Designing a nanobody against an Rrf2 family transcriptional regulator

The target is an Rrf2 family transcriptional regulator, possibly one domain of it: MLKLTKRTEYGLIALMHLADRGGEVLSVRSIGEYYSMPQRLLAQTLQDLSHSGLVQSQRGAGGGYSLAQAPNAITIGAVVQAL

The starting nanobody, numbered sequentially rather than by an antibody scheme, is: QVQLVESGGGLVQAGGSLRLSCAASGLTFGDWLVAWFRRAPGKEREFVAAILLNGDFTYYADSVKGRFTISRDHAKNTVSLQMNSLRPEDTAVYYCAAVDIGSATLSSLLDGYDYWGQGTRVTVSA

This is the structural model for those sequences.
Amino acid sequence: MLKLTKRTEYGLIALMHLADRGGEVLSVRSIGEYYSMPQRLLAQTLQDLSHSGLVQSQRGAGGGYSLAQAPNAITIGAVVQAL
Amino acid sequence: QVQLVESGGGLVQAGGSLRLSCAASGLTFGDWLVAWFRRAPGKEREFVAAILLNGDFTYYADSVKGRFTISRDHAKNTVSLQMNSLRPEDTAVYYCAAVDIGSATLSSLLDGYDYWGQGTRVTVSA
């Protein structure tokens, strides 16, 4: 039976949030505040997802993350495996 | 064979609560995403909430976040939707849907479900 860690759960929620916003760049702070997630864990999770090619980061003031692939190309299995 | 049967719909006054249940057969916990959708009169079907059957993941539409809770009953193989602080705009036919996690993508969490129930009607009066 599949069992998710907290960081995998938060990563999946964050990815759904990004998918709902149609490719917007969203900050770690905005996502974490909306879902009341630990900011440090969320930041680490998004870095791991970026390393796996599922999100992309944008540097600088007002930076954040966006999806690196279309939502229909990101499988739930790939998210679990990346985290 | 997967079958989904919703129950618990009815008439309730605004501000009230209602609990919907989805009886699922042919699924196994942890291998399926189950969601609630709703269709209001004259409108398109919209996503309400989803749960991974192992219970580790839930996701909610913005319009219901904080008011609705999706959950599972391990003993009964059911998925429930607890609806609190109901508003007239929550009036709809509510559908349970399921998709195998092996087929699921981020798009599937919103609209790519393979199996659907028949729906249960919820009416919220002013």

All structures and binding effects described here come from computed predictions, not from measurements.

Problem: Asp31 lies in the binder's CDR1 loop. What does D31T do to the starting design?

Solution: It is predicted to diminish binding greatly. Asp31 has no stable target contact here, and threonine only grazes target Leu2. Elsewhere, binder Tyr59 loses its packing against target Ile13 and its hydrogen bond to target Tyr35, while binder Asp56 nears the like-charged target Glu9. The contacts at position 31 itself do not explain the drop.

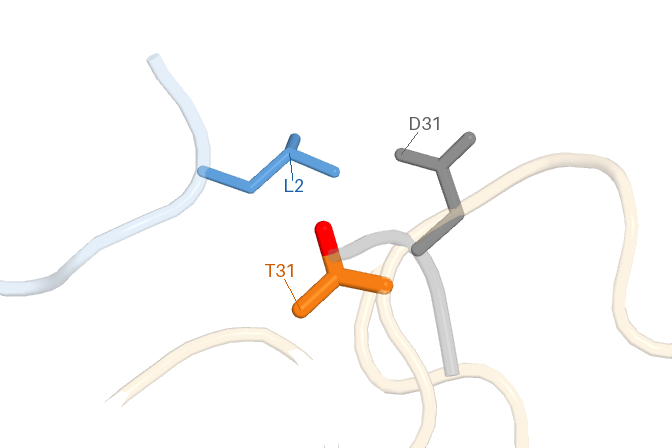
D31T beside target Leu2, with the old side chain in gray, the new one in orange and the target in blue. In every panel, a dashed line is a polar contact in that particular model; only those that persist from model to model count as bonds in the text.

Problem: How does the starting design respond to A104V, a larger, branched side chain in CDR3?

Solution: By the model, this mutant is far less likely to bind. Valine keeps alanine's backbone hydrogen bond with target Ile76 and adds packing against it, but binder Tyr59 loses its contacts with target Ile13 and Tyr35. The extra bulk may shift how the whole nanobody sits.

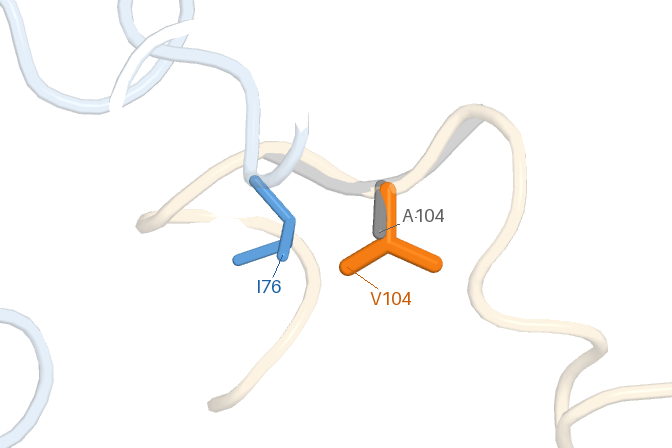
A104V next to target Ile76.

Problem: T105F puts an aromatic ring at the next CDR3 position. How does it compare with the start?

Solution: The edit is predicted to diminish binding. Thr105 rests against target Asn72, Ile74 and Thr75, and phenylalanine trades Ile74 for Ala73. Binder Leu106 also leaves target Ala19, and binder Tyr59 loses its hydrogen bond to target Tyr35. A large ring probably fits this stretch of the target less well.

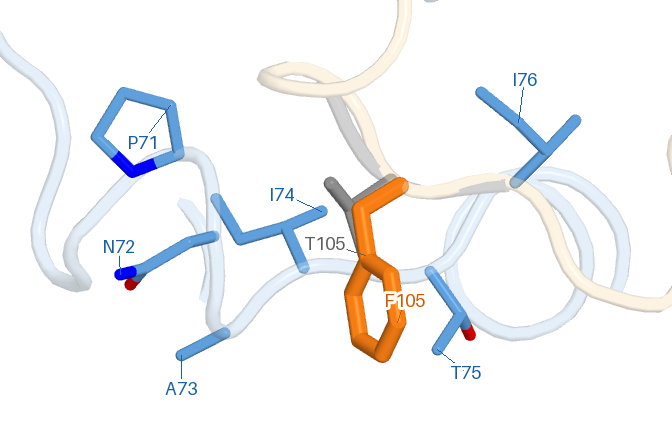
T105F along target residues Pro71 to Ile76.

Problem: What happens when L106I swaps a CDR3 leucine for its isomer?

Solution: The model makes this mutant less likely to bind than the start. Leu106 nestles among target Leu15, Ala19, Leu67, Pro71 and Ile74. Isoleucine keeps the backbone hydrogen bonds with target Pro71 and Ile74 and gains Met16, but loses Ala19 and Leu67. The bond from binder Tyr59 to target Tyr35 also goes. Branching nearer the backbone seems to fill this hydrophobic pocket less completely.

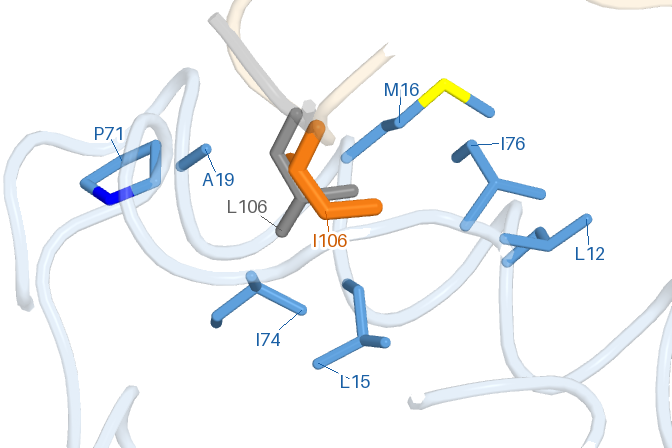
L106I among target Leu15, Met16, Ala19, Pro71 and Ile74.

Problem: S108Q lengthens a polar side chain in CDR3. What is its effect on the starting design?

Solution: It is predicted to boost binding, and this mutant becomes the running best. Neither serine nor glutamine holds a lasting contact with the target, so the effect is presumably indirect. Binder Asp31, Phe57 and Leu110 gain packing against target Met1, Glu9 and Ala19, respectively, while binder Thr105 lets go of target Ile74 and Thr75.

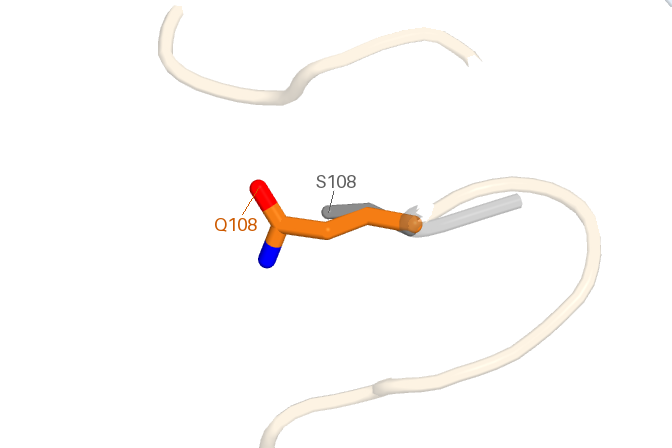
S108Q, with no target residue near enough to draw.

Problem: With S108Q in place, what does the CDR1 edit D31T do?

Solution: By the model, the mutant is much less likely to bind than the running best. In this background Asp31 lies against target Met1 and Leu2 and hydrogen-bonds to the Leu2 backbone. The mutant yields no reliable binding arrangement, so its contacts cannot be read. Losing the carboxylate's hold on the target's N-terminus is one possible cause.

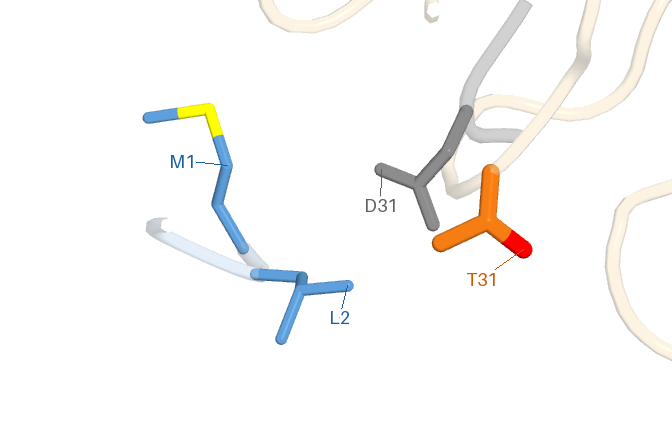
D31T near target Met1 and Leu2.

Problem: How does L110F, an aliphatic-to-aromatic change in CDR3, fare on the S108Q design?

Solution: It is predicted to boost binding, making S108Q+L110F the running best. Leu110 touches target Met16, Ala19 and Asp20, whereas phenylalanine touches only Met16 and Asp20, and binder Asp62 now sits near the like charge of target Asp20. These contacts do not explain the gain, though a flat ring may cover this helix surface better.

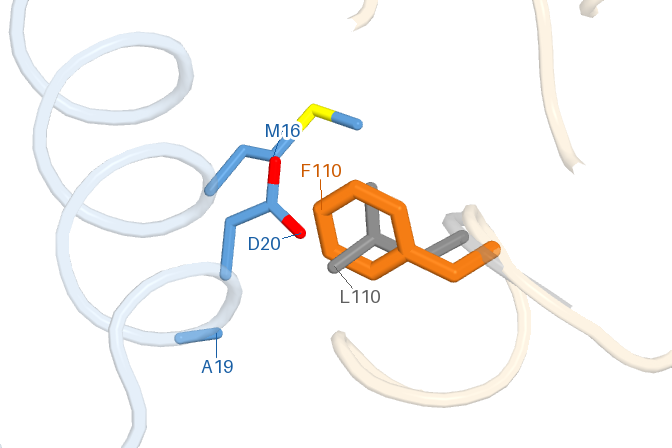
L110F with target Met16, Ala19 and Asp20.

Problem: Y59N exchanges a CDR2 aromatic for a small amide. What follows for the running best?

Solution: The edit is predicted to diminish binding sharply. Tyr59 lies against target Ile13, Met16, His17 and Tyr35, and hydrogen-bonds to Asp20 and the backbone of Met16 and His17. The model cannot place the mutant with confidence. Asparagine is probably too short to supply that packing or reach those partners.

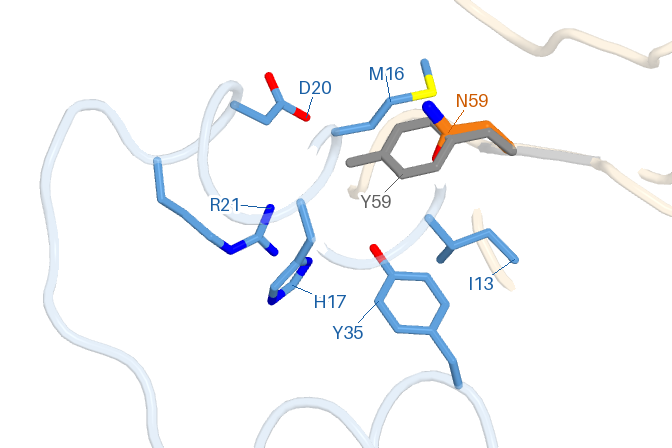
Y59N laid onto the earlier design's pose, with target Ile13, Met16, His17, Asp20 and Tyr35.

Problem: What does I101W, which brings tryptophan into CDR3, do to the running best?

Solution: The model finds it far less likely to bind. Ile101 bridges target Leu2 and Ile76, while tryptophan keeps Ile76 and reaches Val80 in place of Leu2. Binder Asp31 also loses its hold on target Met1 and Leu2, suggesting that the bulky ring displaces the target's N-terminus.

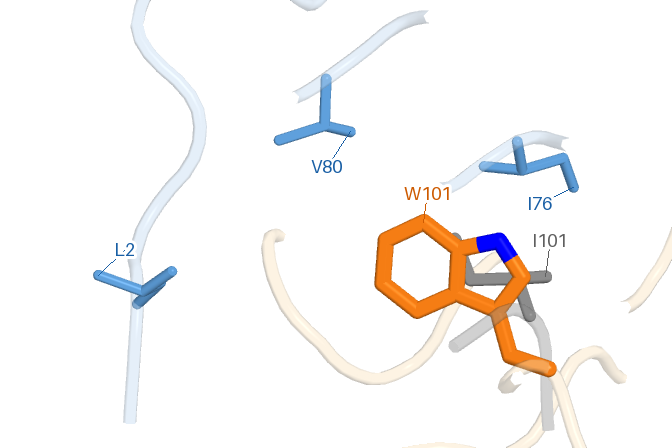
I101W with target Leu2, Ile76 and Val80.

Problem: F110Y adds a hydroxyl to a CDR3 ring. How does this mutant compare with the running best?

Solution: It is much less likely to bind, by the model. Tyrosine hydrogen-bonds to the backbone of target Ala19 but gives up phenylalanine's packing against Met16 and Asp20. Among other changes, binder Ser107 loses its backbone hydrogen bond with target Pro71. Satisfying the hydroxyl may pull the ring off the surface it covered.

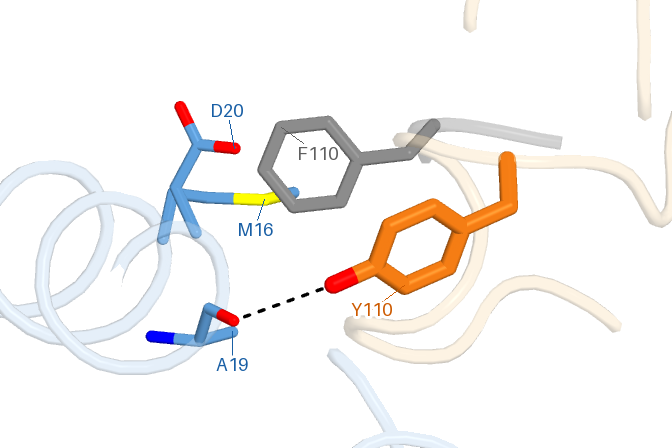
F110Y beside target Met16, Ala19 and Asp20.

Problem: What comes of Y59W, which gives CDR2 a larger aromatic?

Solution: This edit is predicted to diminish binding greatly. Tryptophan lies against target Ile13, Met16, Asp20 and Tyr35, but it loses His17 and makes none of tyrosine's hydrogen bonds. A new salt bridge between binder Asp56 and target Lys6 apparently cannot compensate.

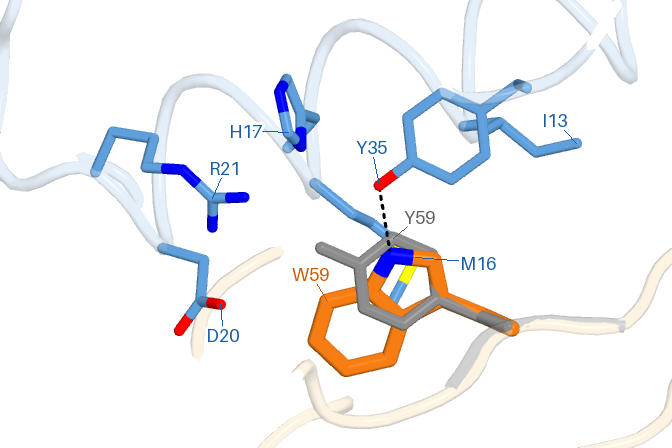
Y59W among target Ile13, Met16, His17, Asp20 and Tyr35.

Problem: F110H places a smaller, polar ring in CDR3. How does the running best respond?

Solution: By the model, it becomes far less likely to bind. Histidine still touches target Met16 but replaces packing against Asp20 with a hydrogen bond. Binder Phe57 loses target Glu9 and Met16, and binder Tyr59 loses target Tyr35. Together with F110Y, this suggests that position 110 needs nonpolar surface more than a hydrogen bond.

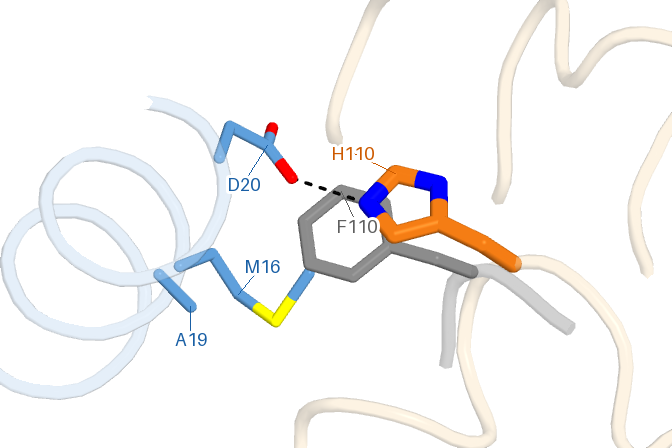
F110H facing target Met16, Ala19 and Asp20.

Problem: What happens when D31I replaces the CDR1 aspartate with a hydrophobic residue?

Solution: The edit is predicted to diminish binding severely. Isoleucine still touches target Leu2 but loses the hydrogen bond to its backbone and the contact with Met1. Binder Ile101 also parts from target Leu2. Since threonine fares poorly too, aspartate's carboxylate appears particularly suited to this exposed backbone.

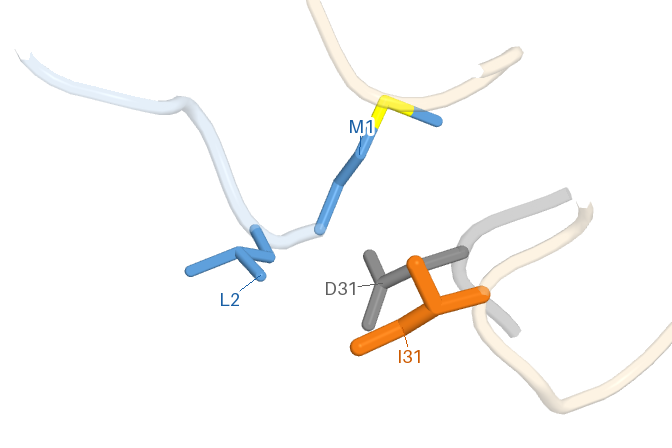
D31I next to target Met1 and Leu2.

Problem: A104L puts a longer aliphatic side chain in CDR3. What does it do to the running best?

Solution: The mutant is much less likely to bind, by the model. Ala104 pairs its backbone with that of target Ile76, and with leucine no dependable complex emerges. Read alongside A104V, this suggests that the close approach of the two backbones leaves little room for a larger side chain.

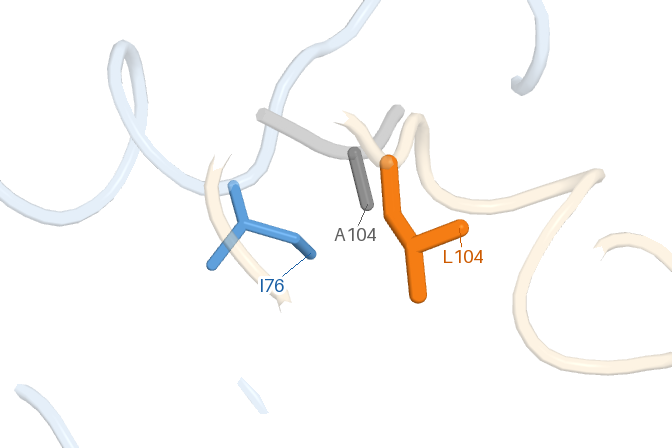
A104L beside target Ile76.

Problem: How does L109W, which enlarges a hydrophobic CDR3 residue, affect the running best?

Solution: It is predicted to diminish binding by a wide margin. Leu109 spans target Met16 and Ile76, but tryptophan touches only Met16. Binder Asp31 also loses target Met1 and Leu2, although binder Asn54 picks up Leu2. The indole may be too large to sit where leucine does.

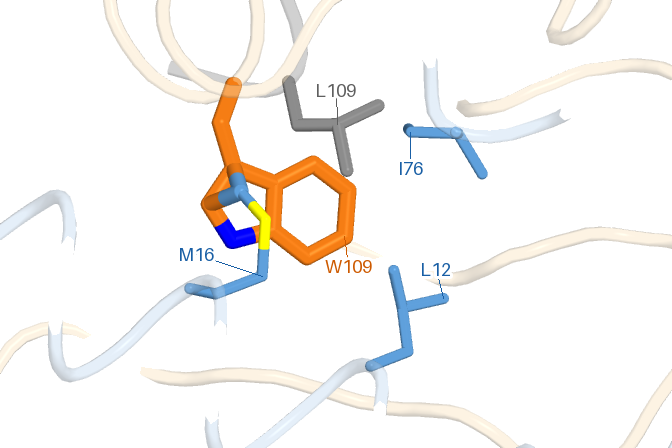
L109W with target Leu12, Met16 and Ile76.

Problem: Y59F removes just the hydroxyl from a CDR2 tyrosine. What is the result?

Solution: The model makes this mutant far less likely to bind. Phenylalanine keeps the packing against target Ile13, Met16, His17 and Tyr35. Only the hydrogen bonds to target Asp20 and the Met16 and His17 backbone disappear. This is the cleanest sign that the hydroxyl matters, and it fits Y59N and Y59W as well.

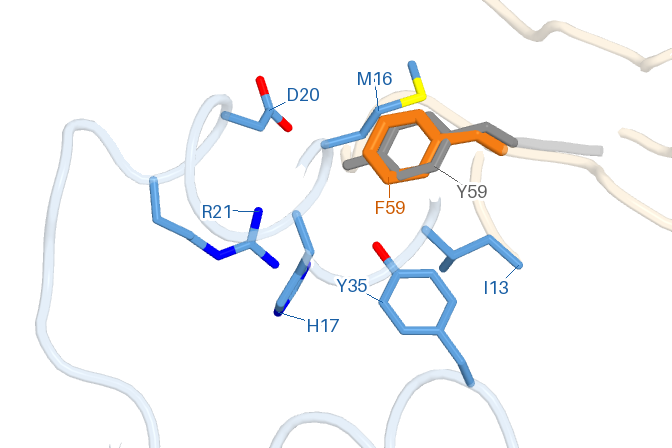
Y59F with target Ile13, Met16, His17, Asp20 and Tyr35.

Problem: What does S107G, which removes a CDR3 side chain, do to the running best?

Solution: It is predicted to boost binding and is carried forward. Glycine keeps the backbone hydrogen bond with target Pro71 but sheds serine's packing against Pro71 and Asn72. Binder Thr105 gains a hydrogen bond to target Asn72, so glycine's backbone freedom may let the loop settle more comfortably.

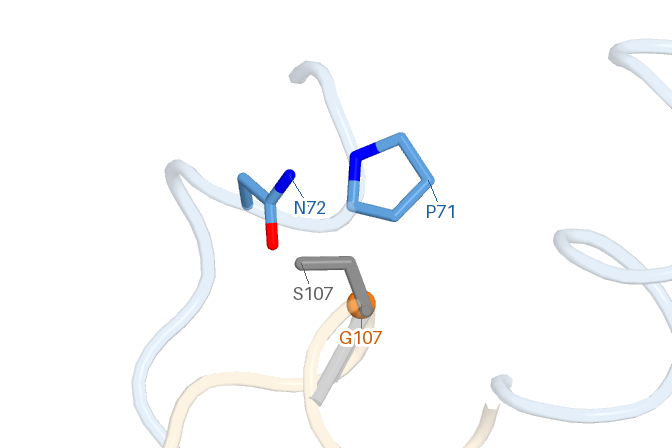
S107G beside target Pro71 and Asn72.

The best design overall is S107G+S108Q+L110F. By the model, it is far more likely to bind than the start, and its interface is predicted with confidence. Its sequence is: QVQLVESGGGLVQAGGSLRLSCAASGLTFGDWLVAWFRRAPGKEREFVAAILLNGDFTYYADSVKGRFTISRDHAKNTVSLQMNSLRPEDTAVYYCAAVDIGSATLGQLFDGYDYWGQGTRVTVSA

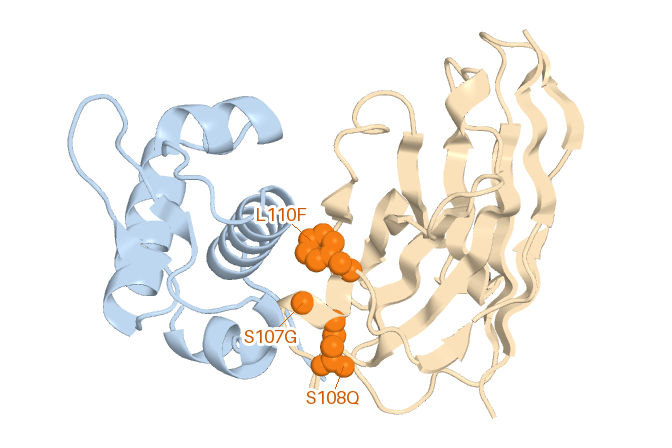
The whole final complex, with the target in pale blue, the binder in pale orange and the side chains that differ from the start as orange spheres.

The predictions favor a binder that covers the target helix around Met16 and pairs its CDR3 backbone with target Pro71, Ile74 and Ile76. On the helix, binder position 59 needs tyrosine, apparently for both ring and hydroxyl, while position 110 does best with phenylalanine and poorly with polar rings. Binder Phe57 adds packing there, and framework Asp62 and Lys65 reach target Arg21, Tyr34 and Tyr35 between them, though these three positions are untested.

In CDR3, the predictions favor fitted aliphatic side chains at Ile101, Leu106 and Leu109, compact residues at Ala104 and Thr105, and glycine at 107. Glutamine at 108 helps without a lasting target contact, and in CDR1 aspartate at 31 is preferred beside the target's N-terminus. The changes to avoid are added bulk at binder positions 101, 104, 105 and 109, isoleucine at 106, and edits that give up the hydrogen bonds of Asp31 or Tyr59.